Target, the HTH-type transcriptional repressor YtrA from Micromonospora: MPRKPVYEQVVDDVTASIRSGTLKPGDKLPTIAELARQYSSSDNPIKRALWILDERGWIEVHQGKGSYVAPEPPA

Starting antibody Fv: VH: QVQLVQSGAEVKKPGASVKVSCKAFGYTSTDYLAHWVRQAPGQGLEWVGWINFDNGETRYAQKFQGRVTMTRDTSISTAYMELSRLRSDDTAVYYCARDLLDSDDRYFDYWGQGTMVTVSS VL: DIQMTQSPSSVSASVGDRVTIACQASQSIDDLVNWYQQRPGKAPQLLIYKADTLESGVPSRFSGSGSGTDFTLTINSLQPEDFATYYCQQVLSRPLTFGGGTKLEIK

Predicted complex (target, then binder):
Amino acid sequence: MPRKPVYEQVVDDVTASIRSGTLKPGDKLPTIAELARQYSSSDNPIKRALWILDERGWIEVHQGKGSYVAPEPPA
Amino acid sequence: QVQLVQSGAEVKKPGASVKVSCKAFGYTSTDYLAHWVRQAPGQGLEWVGWINFDNGETRYAQKFQGRVTMTRDTSISTAYMELSRLRSDDTAVYYCARDLLDSDDRYFDYWGQGTMVTVSS
Amino acid sequence: DIQMTQSPSSVSASVGDRVTIACQASQSIDDLVNWYQQRPGKAPQLLIYKADTLESGVPSRFSGSGSGTDFTLTINSLQPEDFATYYCQQVLSRPLTFGGGTKLEIK
């Protein structure tokens, strides 16, 4: 089976962490640079993942300040 | 058949506001972004912003921040874009476009027919 | 903002010709590029997303390629209905910028 793209891994891991309560509303996510190192990736797949999470209401991306778990993330 | 139908053409004076509507037919899910894109006469396409049709969150291009407001009414499957303090360079066709959130990929698969907004003194 | 530079701005071609349209991003955007066709007086229509994936119902004479900063749309064996303006769009980050367009005209 082909390994899923980095952006999918990040989306799946973050949503799972929010659903489990490991990440709570208002919690700050690691930076793009930190996530890129964690996933052995360039910045662009990380940026893509964060944008997907923002579009779907899991997080809020605040340029220059970081990404935070949304106040009312999806169920 | 999915179809996006927009409100009719508008003629406005500088300083006024305009509100354009975009009603979705043939699709009942709210799990999408409604994008707004404008095109000045003889010019290219310019992204204005999106509204998440499910939760009402919005994101605007910086140049429109403070002058644009996007809303939606899920009961009638309609998205709205209001642009205030109009000036002559806001003259354009304004399009709505659908972007389904059931995919990780972002692309606008259906577009409204466009609404011409003319701003003249 | 990520700028998308299309070339040429216009091209004249005959039915049956092969045409290639280029789009260049101001920074790497991986494969996060879409292509739209706009016929005169009509709304744009999606042709290609993710650089090379054809939208359902789009004829196979259309193809896309590229990654990083350089992308192309190719139309094989032009048909009369293909004379239109074509736009690329980056979808890596907001604002979701479009190229300036390429007008394809009958020779």

The site was mostly helical, running from target N44 through R48, W51, D54 and E55 to R56, with Y7, E8 and the strand residue E60 nearby. Binder residues below carry HC (heavy chain) or LC (light chain) and are numbered sequentially along each chain; unprefixed residues are the target's. All structures and binding outcomes here were computed, not measured.

Step 1 made the replacement HC D31N in CDR-H1, where the aspartate had no stable target contact. Predicted affinity improved greatly, and this became the running best. The asparagine made no stable contact either, so direct contacts did not explain the gain. Removing negative charge may have suited the site's acidic residues.

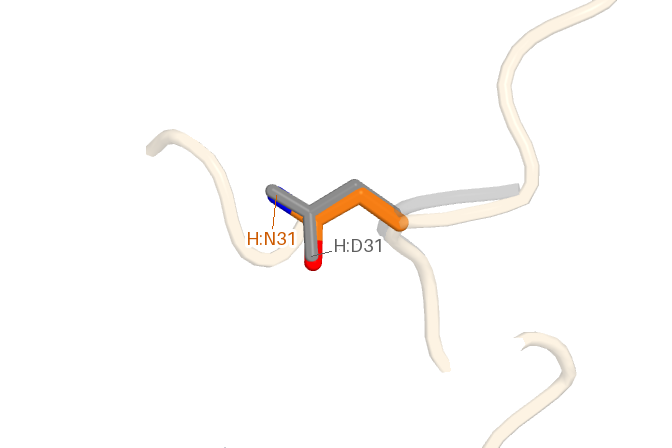
HC D31N, with no target residue near enough to draw; close-ups show old side chains in gray, new ones in orange and target residues in blue. Only one of the repeated predictions is pictured each time, with dashes for its possible hydrogen bonds; a bond that most other predictions lack is treated as absent in the text.

Step 2 combined HC E57S and HC D102T. The CDR-H2 glutamate had sat near the like-charged E60, while the CDR-H3 aspartate grazed R56. The new sequence was predicted to bind more tightly, and both replacements were kept. The serine had no lasting contact, and the threonine still grazed R56. Relief of repulsion was plausible, though neither replacement was tested alone.

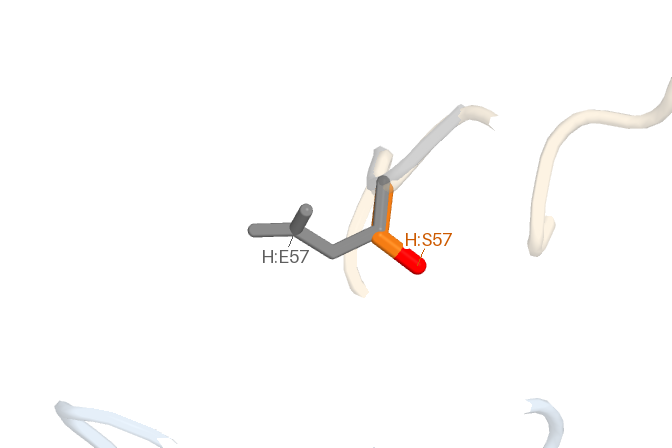
HC E57S, with no target residue near enough to draw.

Step 3 tried HC L33A, shortening a CDR-H1 leucine that rested against E55. In the model this seemed to hurt binding badly, and it was dropped. Alanine no longer reached the target, and acidic HC D99 now lay near E55, suggesting lost packing and added repulsion.

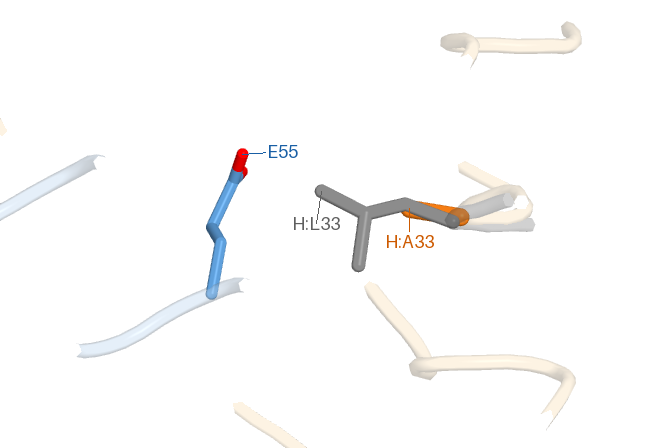
HC L33A with target E55.

Step 4 paired HC N55Q with LC L92N. The CDR-H2 asparagine had brushed G57; the CDR-L3 leucine had packed against N44 and made a backbone hydrogen bond to W51. Given both, the binder was expected to bind worse, so neither stayed. The glutamine reached G57, P74 and the E72 backbone, but LC N92 only skimmed W51, and LC S28 and LC D30 let go of N44. Those losses may have outweighed the gains.

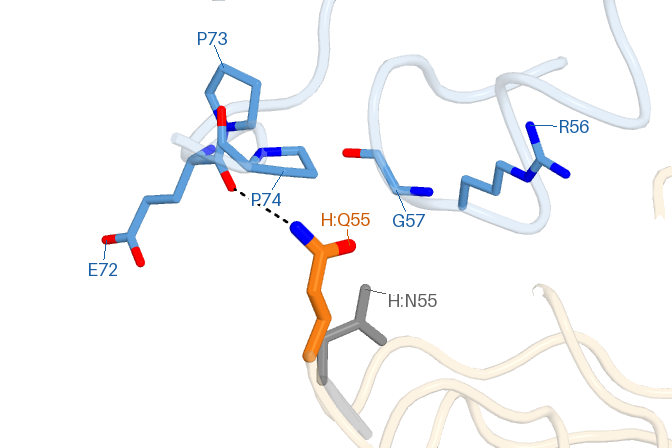
HC N55Q with target R56, G57, E72, P73 and P74.

Step 5 changed that same leucine beside N44 and W51 on its own, as LC L92Y. What followed was a large predicted impairment, and the leucine stayed. Tyrosine packed against N44 and hydrogen-bonded to it, but the W51 backbone bond went, as did the LC S28 bond and LC D30 packing at N44. The ring probably disturbed its neighbors.

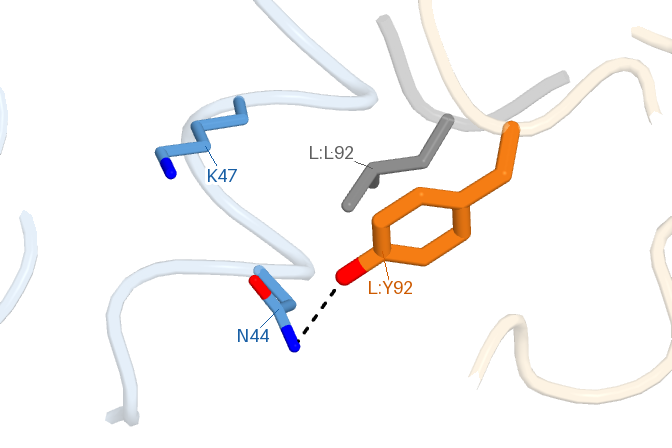
LC L92Y with target N44 and K47.

Step 6 was HC R106H, at a CDR-H3 arginine that lay against E55 and formed a salt bridge with it. The swap left a weaker predicted binder and was discarded. Histidine touched W51 and hydrogen-bonded to E55, but a mostly neutral ring was probably a poor substitute for a positive charge.

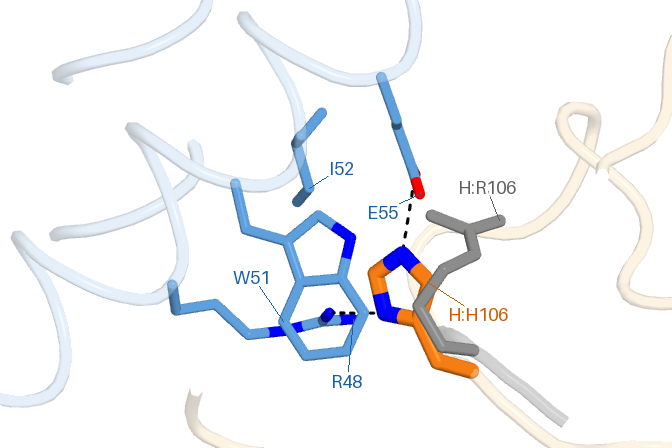
HC R106H with target R48, W51, I52 and E55.

Step 7 introduced LC D30R in CDR-L1, where aspartate had packed against N44 and hydrogen-bonded to it. Predicted affinity fell sharply, and the running best stood. The complex could not be placed reliably, so a poor fit for the long, positive side chain was only a guess.

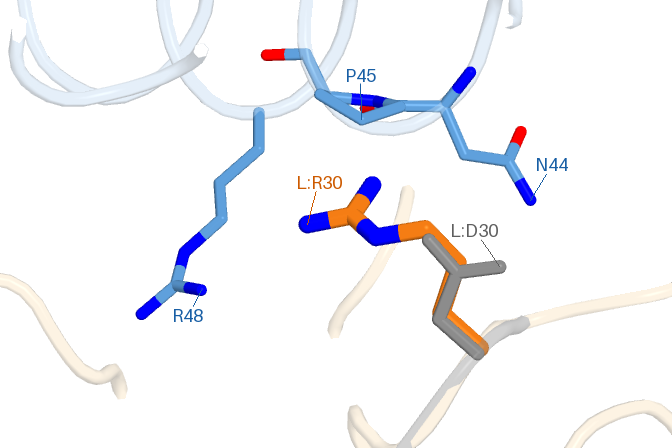
LC D30R laid onto the earlier design's pose, with target N44, P45 and R48.

Step 8 joined HC N52R to LC R94W. The CDR-H2 asparagine had hydrogen-bonded to the E55 backbone, while the CDR-L3 arginine leaned on W51 and salt-bridged D54. This sequence bound far more loosely in the model and was set aside. No trustworthy pose emerged, and either replacement could have been responsible.

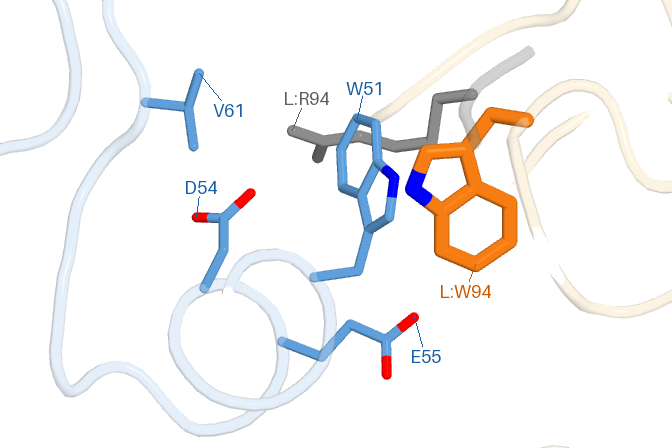
LC R94W with target W51, D54, E55 and V61.

Step 9 combined HC R106Q and LC D30H, changing the salt-bridge partner of E55 and a hydrogen-bond partner of N44. The pair seemed very harmful to predicted binding and was rejected. The pose was uncertain, and the damage could not be divided between them.

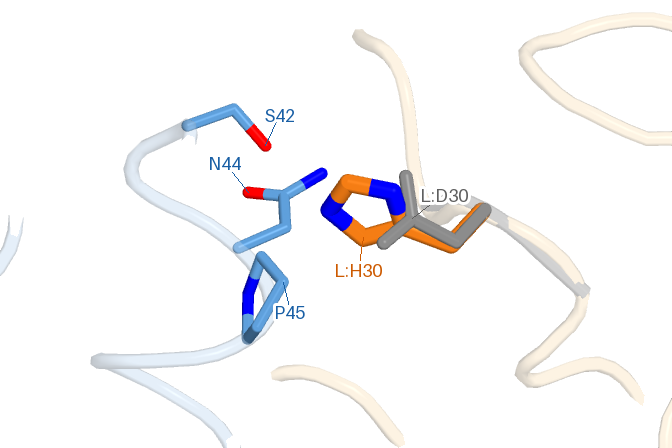
LC D30H laid onto the earlier design's pose, with target S42, N44 and P45.

Step 10 tried LC D30W at the aspartate bonded to N44. With tryptophan there, the binder was expected to bind much worse, so aspartate remained. The ring covered N44, P45 and R48, but the N44 hydrogen bonds from this position and LC S28 vanished. Extra packing apparently could not replace them.

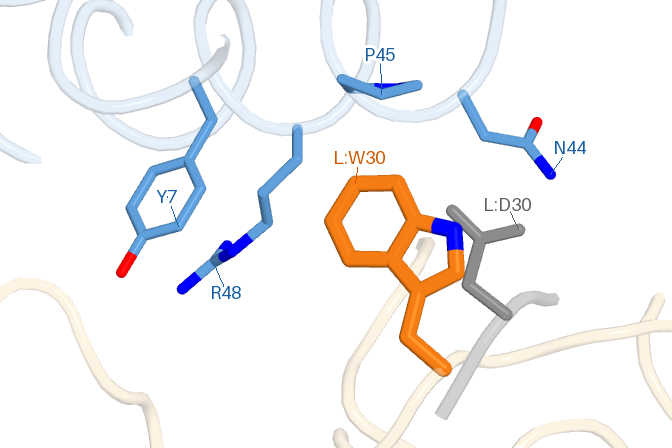
LC D30W with target Y7, N44, P45 and R48.

Step 11 changed the binder by HC R59F, at a CDR-H2 arginine salt-bridged to D54. The computed result was impaired binding, and it was not kept. Phenylalanine settled against W51, which lost its contacts with LC L92 and LC S93. Giving up the charge pair was a likely cost.

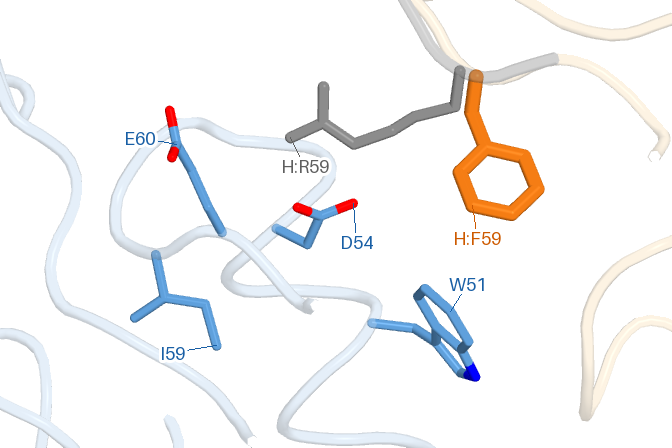
HC R59F with target W51, D54, I59 and E60.

Step 12 returned to the aspartate on N44 with LC D30F. Swapping it in left a much weaker predicted binder, which was dropped. There was no dependable pose to inspect, although phenylalanine could not have supplied the side-chain hydrogen bond.

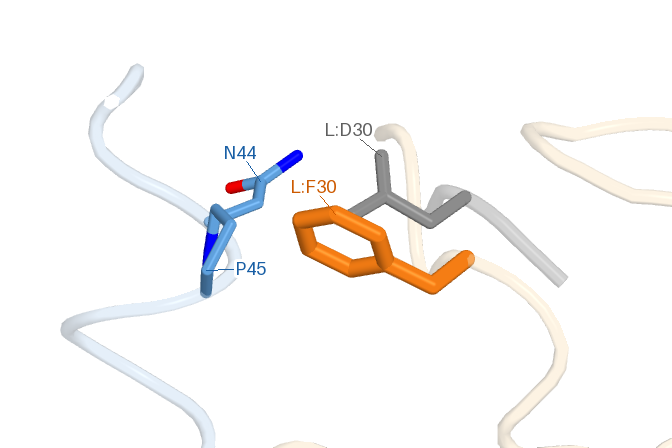
LC D30F with target N44 and P45.

Step 13 made LC L32F, at a CDR-L1 leucine lying against R48. Modelled affinity was reduced, and leucine was retained. The ring touched both Y7 and R48, but HC D105 lost its salt bridge to R48 and HC D104 its hydrogen bond to Y7. The added bulk may have displaced these polar pairings.

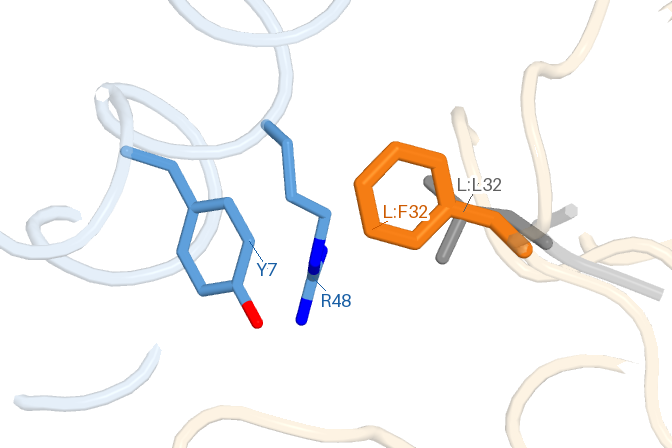
LC L32F with target Y7 and R48.

Step 14 was HC D99Q, at a CDR-H3 aspartate without a consistent target contact. This sequence was predicted to bind more tightly and became the running best. Glutamine hydrogen-bonded to E55, while HC R106 lost its packing there but kept the salt bridge. A longer, neutral donor probably suited E55 better than another acid.

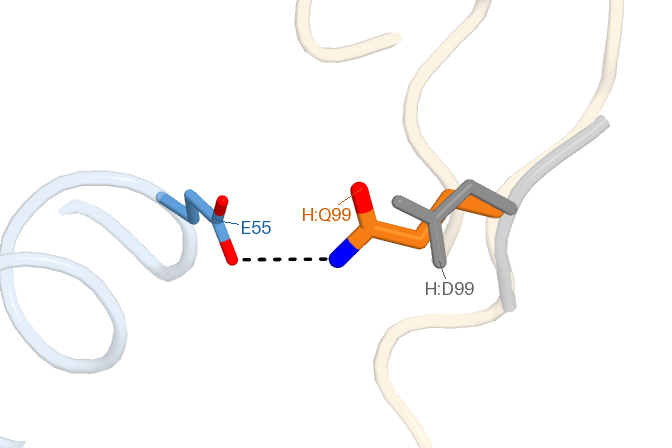
HC D99Q with target E55.

Step 15 tested HC N52Y, at the asparagine bonded to the E55 backbone. It seemed to hurt modelled binding and was left out. Tyrosine made only glancing contact with E55, pointing to the missing hydrogen bond as the likely cause.

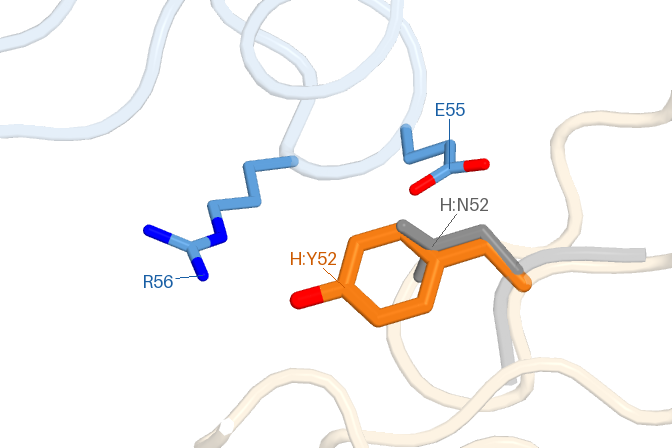
HC N52Y with target E55 and R56.

Step 16 paired HC R59Q with LC S28R. The arginine had salt-bridged D54, and the CDR-L1 serine had made a backbone hydrogen bond to N44. Given these, the binder was expected to bind worse, and neither was kept. Glutamine offered D54 only a hydrogen bond; LC R28 preserved the backbone bond, but LC D30 lost hold of N44. Either loss could have mattered.

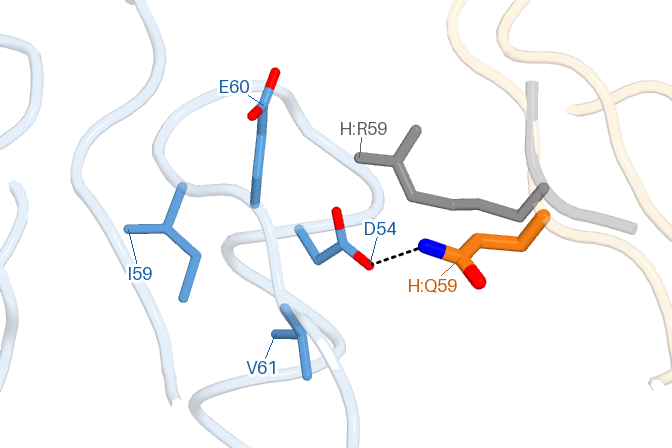
HC R59Q with target D54, I59, E60 and V61.

The overall best came from step 14 and carried HC D31N, HC E57S, HC D99Q and HC D102T. It had a confidently modelled interface and was predicted to bind far better than the start.

Its sequence: VH: QVQLVQSGAEVKKPGASVKVSCKAFGYTSTNYLAHWVRQAPGQGLEWVGWINFDNGSTRYAQKFQGRVTMTRDTSISTAYMELSRLRSDDTAVYYCARQLLTSDDRYFDYWGQGTMVTVSS VL: DIQMTQSPSSVSASVGDRVTIACQASQSIDDLVNWYQQRPGKAPQLLIYKADTLESGVPSRFSGSGSGTDFTLTINSLQPEDFATYYCQQVLSRPLTFGGGTKLEIK

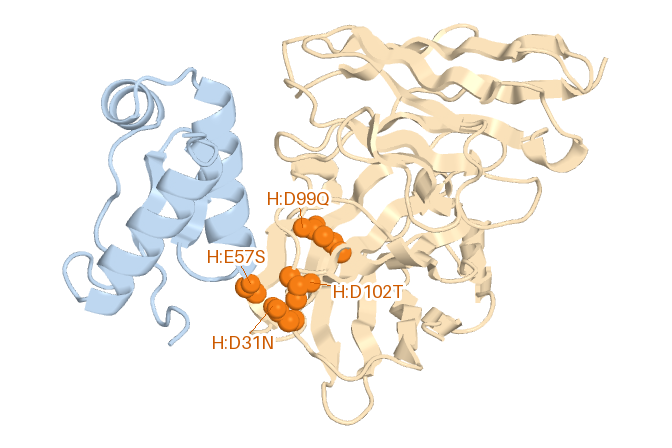
The whole final complex, with the target pale blue, the binder pale orange and side chains that differ from the start as orange spheres.

The predictions favored meeting target D54 and E55 with positive charges and hydrogen-bond donors: arginine at HC 59 and HC 106, probably also at LC 94, and amides at HC 52 and HC 99, with HC L33 and HC W50 packed alongside. At N44 they favored aspartate at LC 30 and leucine at LC 92, and at R48, leucine at LC 32.

They also favored neutral residues in place of the heavy-chain loop acids that lacked a firm partner, while HC D104 and HC D105, never varied, stayed paired with R56 and R48. The changes to avoid were trimming HC L33, giving up salt bridges and putting aromatic rings in place of established contacts, since none of those trades was predicted to pay off.